Shaping a minibinder for an Acinetobacter DUF2059 protein

The target is a DUF2059 domain-containing protein from Acinetobacter.

Target sequence: MKKITLTFALLLSSHVTFAASATPQQVEKLFTVTQVESLAAQTLLQLKPQLQQQAEIAIQYRLQKSQLNSQEQAVARQLAEQMYQTSLNSMSWSTLKPLYIQAYQDTFSAQEIQAQIKFYESEVGQSILNKSPALALRMSQITNQRLAELLKQAGQDFAPIEQQLKQLEKK

Starting binder: MSREERRRTIRLLMEFMAEQVVHVLIVIGPGGPFPGGGALTKVARKLAPKIADEFEKVYDKFLDDL

Here is the predicted structure of the unmutated complex.
Amino acid sequence: MKKITLTFALLLSSHVTFAASATPQQVEKLFTVTQVESLAAQTLLQLKPQLQQQAEIAIQYRLQKSQLNSQEQAVARQLAEQMYQTSLNSMSWSTLKPLYIQAYQDTFSAQEIQAQIKFYESEVGQSILNKSPALALRMSQITNQRLAELLKQAGQDFAPIEQQLKQLEKK
Amino acid sequence: MSREERRRTIRLLMEFMAEQVVHVLIVIGPGGPFPGGGALTKVARKLAPKIADEFEKVYDKFLDDL
């Protein structure tokens, strides 16, 4: 009976040695290796066509029209450009960095952050990073194409679009 | 369609746009697309409504031109 208690205590002590928290510097190293700041800016720039289409949908909905004239299209282009600039400002690295550091520290141990650094320093890790913006944009395109199709089908009855948006809200 | 219903749907469109922007940035982050890579979920939940607020402000600025 007493030997079982001693063995159990040894198992507990061995599990403590692997739970060290990541430092901000380790998380910053991960962000440097992954070039997350520049990838984010590059991906936002490539998102502009989707922002343009969504701005057109917002104007079409506001006016209850399925087709915009050239003046209305010019307003939609200006709106889309302002939404892009707003995205750059709201998603600036100075804004994101402290939030990202806290999220990674809350989620990953120091050992796990170091493992991610090693992976992303590798040739395969770099190849995956370079492909991630295209995947993210493709996922955004799929969702946006569905919204645009619903608008085209709706004419001046926008209930199907409203229903689809409410479904996305639940995610 | 009432003015209130139209306003609510515009808000949903702005939230959809904000979520597209935030989702793109989360997916390219380290560990983002992998299983257990939801490290940025809380960040996304905080940022998306704030960006939607800013998008709605920008949208309202252009309303008078129409």

Every structure and binding outcome here is a computed prediction, and none is a laboratory measurement.

1. What does V58M do in the binder's second helix, where Val58 rests against target Gln82? Predicted affinity falls, so the starting design remains the template. Methionine keeps Gln82 and also reaches target Met83 and Thr86, while binder Phe16 loses target Gln54. The contacts offer no clear reason for the drop.

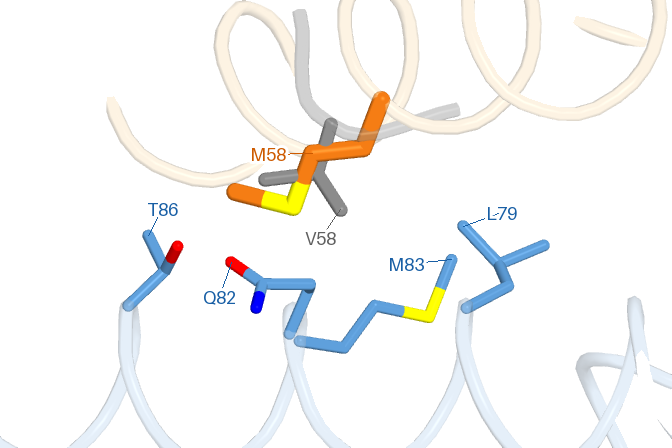
V58M near target Gln82, Met83 and Thr86, with the old side chain gray, the new one orange and target residues blue. Here and below, any dashes link polar atoms that lie close in one sampled model; the text goes by what most predictions agree on, which may be fewer bonds.

2. How does V24Q/D65Y fare, given that first-helix Val24 touches target Thr43 and tail residue Asp65 has no steady partner? The prediction hardly moves, and the template stays. Gln24 adds target Leu47, while Tyr65 only grazes target Val75. Position 24 seems to tolerate a longer, polar side chain.

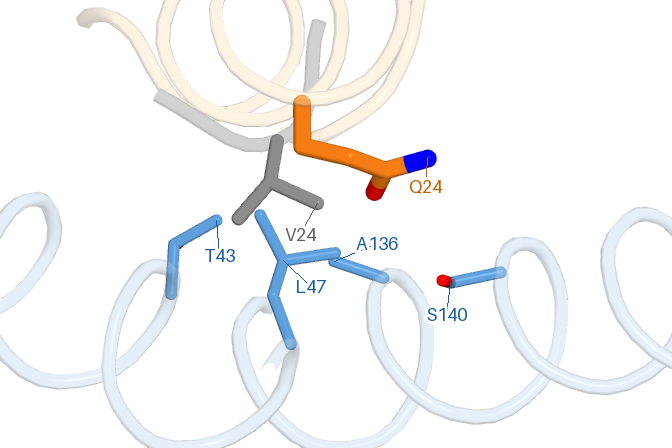
V24Q near target Thr43, Leu47, Ala136 and Ser140.

3. What follows from A39L/L47S/I51H/L63A along the second helix? Binder Ala39 meets target Thr107 and Phe108, binder Leu47 meets Met91 and Leu99, Ile51 meets Ser90 and Met91, and binder Leu63 meets Arg62. This mutant underperforms badly in silico and is dropped. It cannot be placed reliably on the target. Polar groups at 47 and 51 may spoil the hydrophobic cover over target Met91, but no single replacement can be blamed.

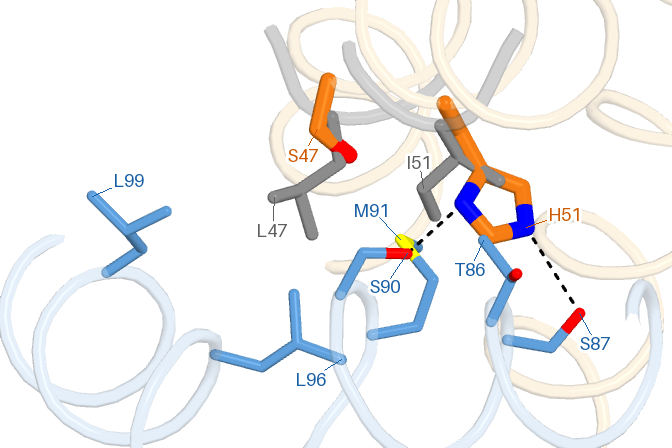
I51H and L47S near target Ser90, Met91, Leu96 and Leu99.

4. What happens with M17F, where first-helix Met17 lies against target Leu51, Gln54 and Met83? Predicted affinity rises, and this mutant becomes the template. Phe17 trades Leu51 for target Ile57, and binder Gln20 gains a hydrogen bond to target Asn144. A rigid ring probably fills this space better than flexible methionine, even though binder Met14 and Phe16 give up some contact.

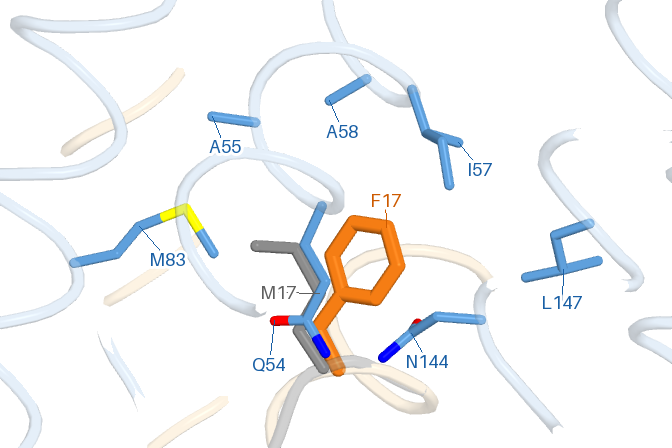
M17F near target Gln54, Ile57, Met83 and Asn144.

5. How does the binder respond to P30L/A39R? Pro30, in the loop between its helices, nestles among target Leu30, Phe31, Thr34, Val36 and Tyr104, with a backbone hydrogen bond to Tyr104. Binder Ala39 touches target Tyr104, Thr107 and Phe108. The mutant comes out far behind in the prediction and is discarded. The new leucine reaches only target Val36 and Tyr100, the arginine keeps only Thr107, and the loop's backbone bonds to target Tyr104 and Tyr120 vanish. Losing proline's rigidity or crowding the alanine site could each unseat the loop.

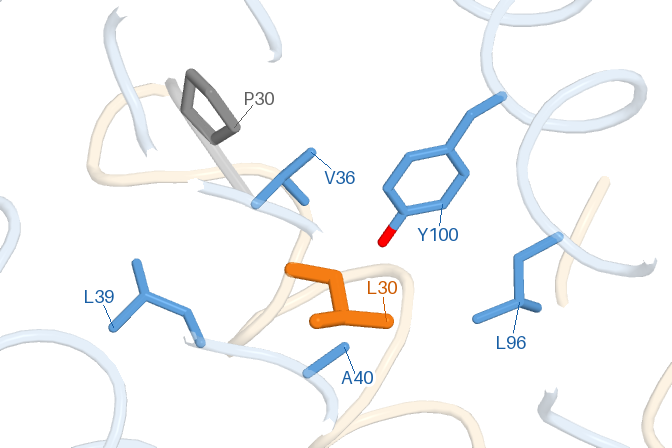
P30L near target Val36 and Tyr100, with the old binder laid onto the new pose.

6. Does L12I matter, when first-helix Leu12 just brushes target Lys166 and Glu169? Predicted affinity holds steady, and the template is unchanged. Ile12 settles against target Leu165, apparently an even exchange between similar side chains.

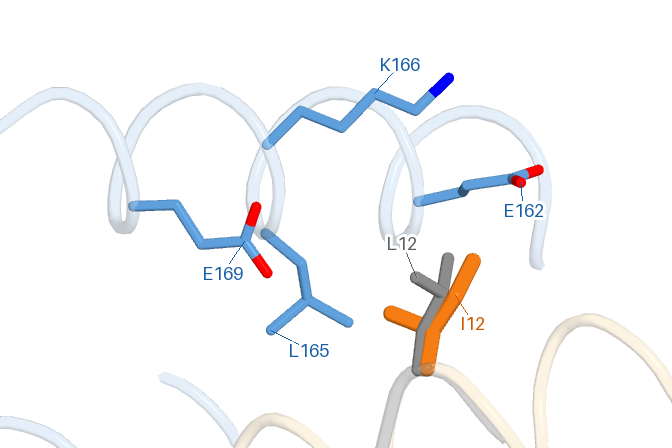
L12I near target Leu165, Lys166 and Glu169.

7. What is the effect of F55Y, where second-helix Phe55 covers target Met83 and Thr86? The mutant runs level with the template in silico and is not adopted. Tyrosine keeps both contacts and hydrogen-bonds to target Ser87. The new bond may merely repay the cost of taking the hydroxyl out of water.

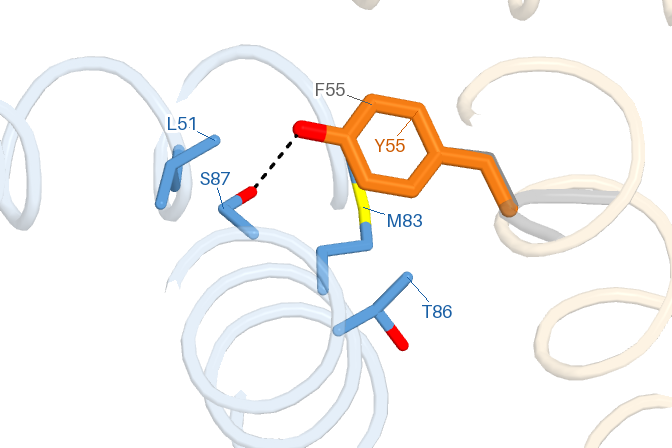
F55Y near target Met83, Thr86 and Ser87.

8. What comes of E5R/F16Y in the first helix? Glu5 skims target Tyr61, and Phe16 sits among target Thr143, Leu147, Leu165 and Leu168. There is no real change in the prediction, so the template stands. Arg5 forms a salt bridge with target Glu162, while Tyr16 loses Leu165. The effects may cancel, or both may be small.

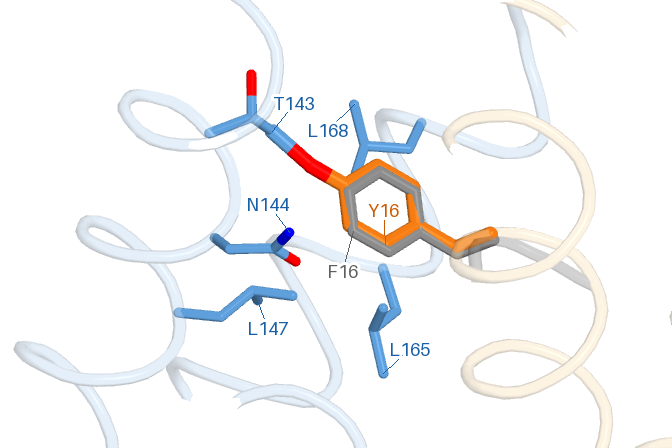
F16Y near target Thr143, Leu147, Leu165 and Leu168.

9. How does V21N/F55Y compare, with first-helix Val21 against target Leu47 and Phe55 over target Met83 and Thr86? It outperforms the template in silico, and both replacements are carried forward. Asn21 keeps Leu47 and hydrogen-bonds to target Gln50 and Gln54, while Tyr55 again bonds to target Ser87. Since F55Y alone is neutral, the gain likely comes from the small amide pairing with those glutamines, perhaps helped by the tyrosine.

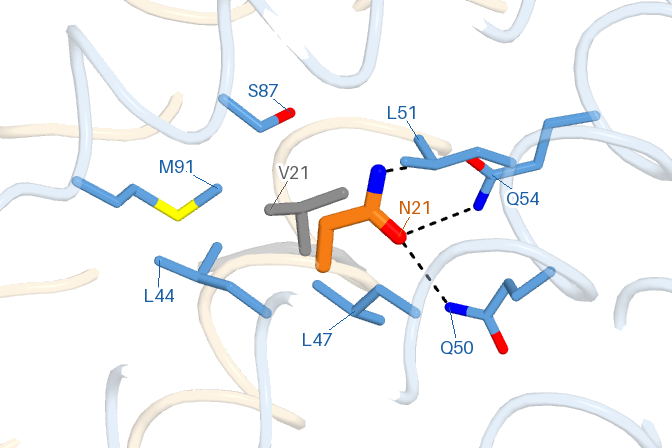
V21N near target Leu47, Gln50 and Gln54.

10. Where does F17I/N21E/L25F/K42D lead? In the first helix, Phe17 touches target Gln54 and Ile57, Asn21 bonds to Gln50 and Gln54, and Leu25 lies among Ala40, Thr43, Leu44, Met91 and Leu96. Second-helix Lys42 grazes target Asp106. Predicted affinity falls, and the template is kept. Ile17 swaps target Ile57 for Met83, Glu21 turns toward Ser87 and Met91, Phe25 loses Thr43, and Asp42 finds no lasting partner. The bond from binder Gln20 to target Asn144 also goes. Undoing the earlier gains at 17 and 21 is a plausible cause, though not an isolated one.

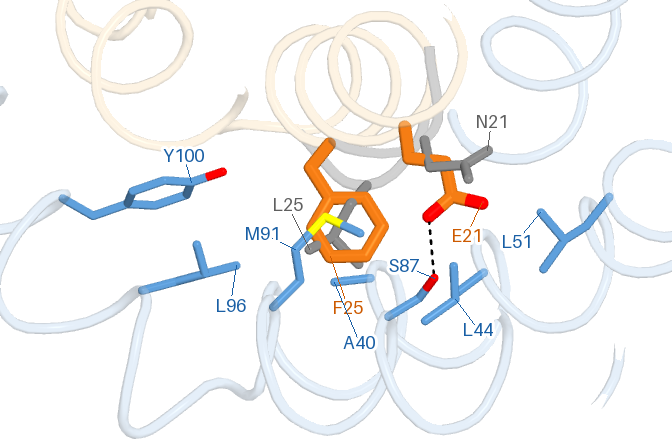
L25F and N21E near target Ala40, Leu44, Ser87, Met91 and Leu96.

11. What about R6M/I28V/V58L/L63V? First-helix Arg6 leans on target Tyr61, and loop residue Ile28 on Val36 and Tyr104. In the second helix, Val58 meets target Gln82 and binder Leu63 meets Arg62. This mutant comes out ahead in the prediction and takes over as the template. Met6 adds target Arg62 and Gln64, Val28 shifts to Leu39, Thr43 and Pro133, Leu58 adds Met83, and Val63 adds Ile59. Binder Pro30 regains target Leu30 and Phe31. Removing a positive charge near Arg62 may help, as may the reseated loop, but the credit cannot be divided.

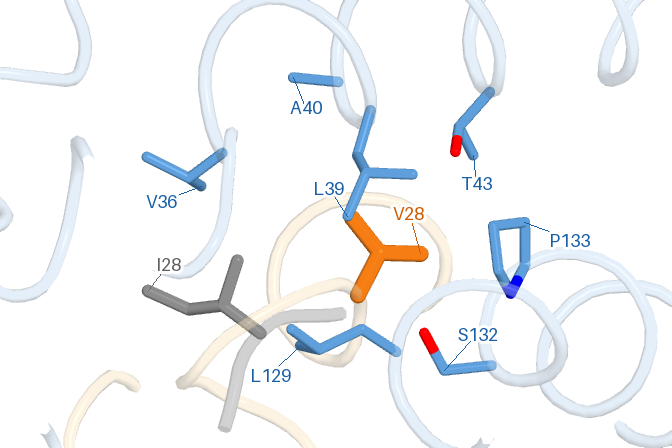
I28V near target Val36, Leu39, Thr43 and Pro133.

12. What does F34T do to the loop, where Phe34 has no steady contact with the target? The mutant underperforms in silico and is set aside. Threonine makes no steady contact either, yet far away binder Thr9 loses its hydrogen bond to target Tyr61, and Leu12 leaves target Leu165. Local contacts do not explain the result, though the ring may support the loop's shape.

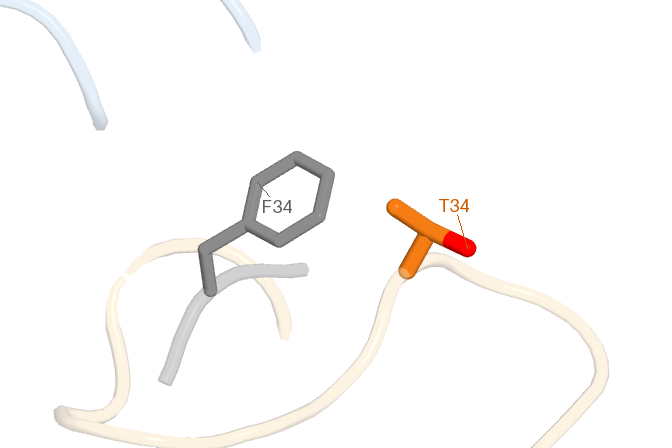
F34T, with the old binder laid onto the new pose and no target residue close enough to draw.

13. How does P35M/L47F turn out, when loop residue Pro35 has no regular partner and binder Leu47, in the second helix, touches target Leu99? Predicted affinity falls sharply, and neither replacement is kept. No trustworthy bound arrangement emerges. The loop may need its proline, or position 47 may need leucine's particular size, since the mutant carrying serine there also loses its pose.

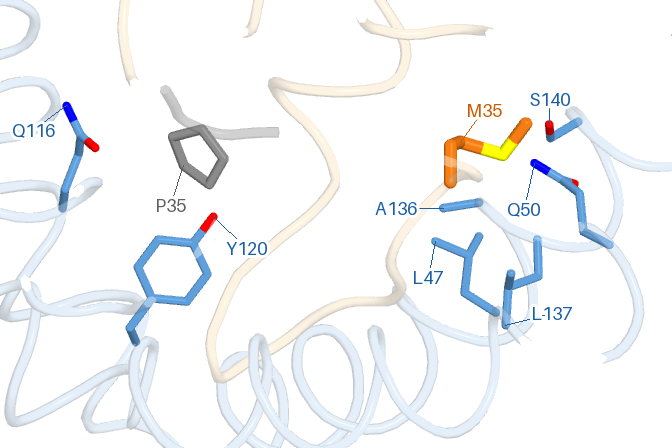
P35M near target Gln116, Tyr120 and Leu137, with the mutant laid onto the earlier design's pose.

14. What changes with L66R at the binder's C-terminus? Leu66 touches target Ile59, Leu63 and Val75, and its backbone hydrogen-bonds to target Arg62. The prediction is essentially a tie, leaving the template in place. Arg66 holds none of these contacts, and binder Asp64 loses its own backbone bond to Arg62, which suggests that the tail contributes little.

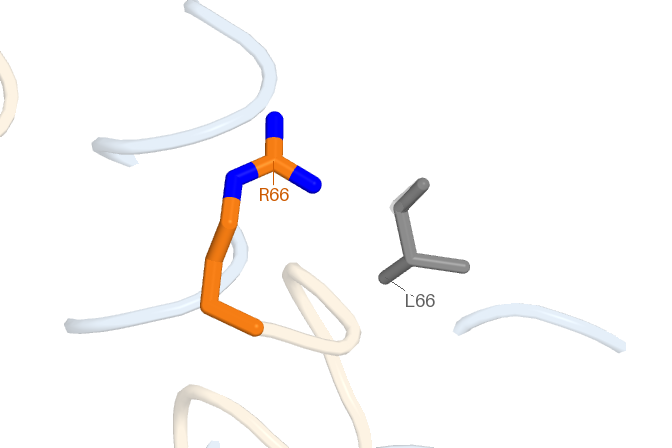
L66R, with the old binder laid onto the new pose and no target residue close enough to draw.

15. Does E54S make a difference, where second-helix Glu54 lies against target Thr86? Predicted affinity stays about the same, as does the template. The shorter serine scarcely reaches Thr86, so this contact appears dispensable.

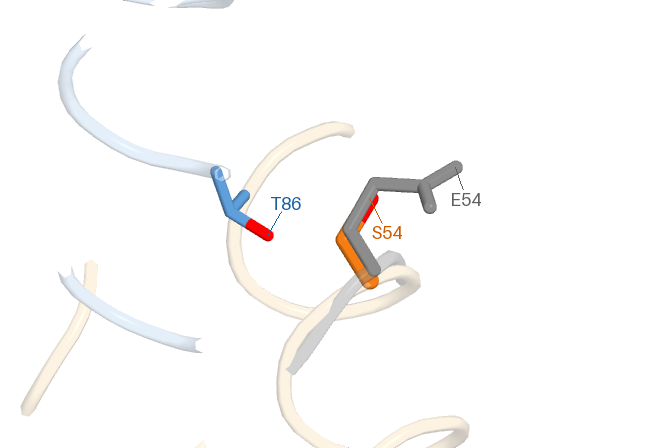
E54S beside target Thr86.

16. What results from V28T, with loop residue Val28 among target Leu39, Thr43 and Pro133? The mutant draws even in silico and is not taken up. Thr28 hydrogen-bonds to Thr43 and touches target Ser132 and Pro133, but leaves Leu39. A polar bond seems to substitute for a hydrophobic contact at no net gain.

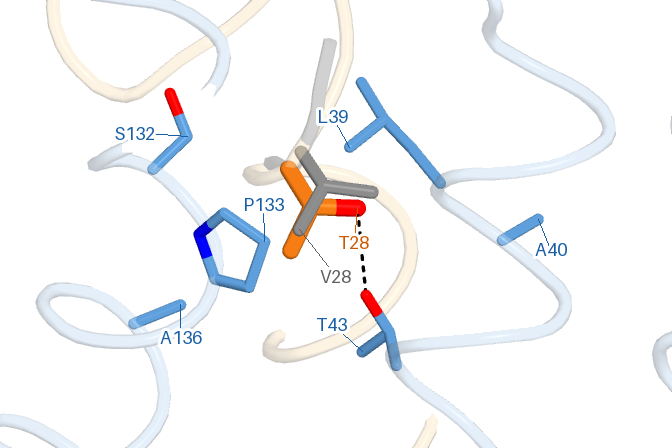
V28T near target Leu39, Thr43, Ser132 and Pro133.

The best design is mutant 11, which carries R6M/M17F/V21N/I28V/F55Y/V58L/L63V. It comes out far ahead of the start in the prediction, with a confidently modelled interface.

Its sequence: MSREEMRRTIRLLMEFFAEQNVHVLIVVGPGGPFPGGGALTKVARKLAPKIADEYEKLYDKFVDDL

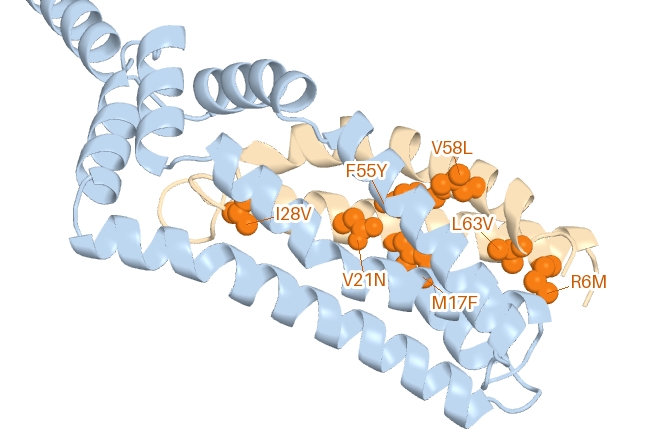
The final complex, with the target pale blue, the binder pale orange and side chains that differ from the start as orange spheres.

For this target, the predictions favor a largely hydrophobic binding face with a few well-placed amides. On the binder's first helix, they favor an aromatic ring at 17 against target Gln54 and Ile57, and asparagine at 21 between target Gln50 and Gln54. Binder Phe16 and Leu25 cover hydrophobic patches around target Leu147 and Met91, respectively, while Gln20 bonds to target Asn144. In the loop, the favored arrangement keeps Pro30 beside target Tyr104, along with Phe34 and Pro35, and accepts valine or threonine at 28. On the second helix, it keeps a small Ala39, aliphatic residues at 47 and 51 near target Leu99 and Met91, and either phenylalanine or tyrosine at 55. Met6, Val28, Leu58 and Val63 are favored only as a set.

The predictions argue against methionine at 58 and threonine at 34. They also disfavor the combinations that remove either loop proline, enlarge binder Ala39 or replace binder Leu47, although those replacements are never tested singly. Binder positions 12, 54 and 66 look forgiving, and an extra hydrogen bond or salt bridge is no guarantee of higher predicted affinity.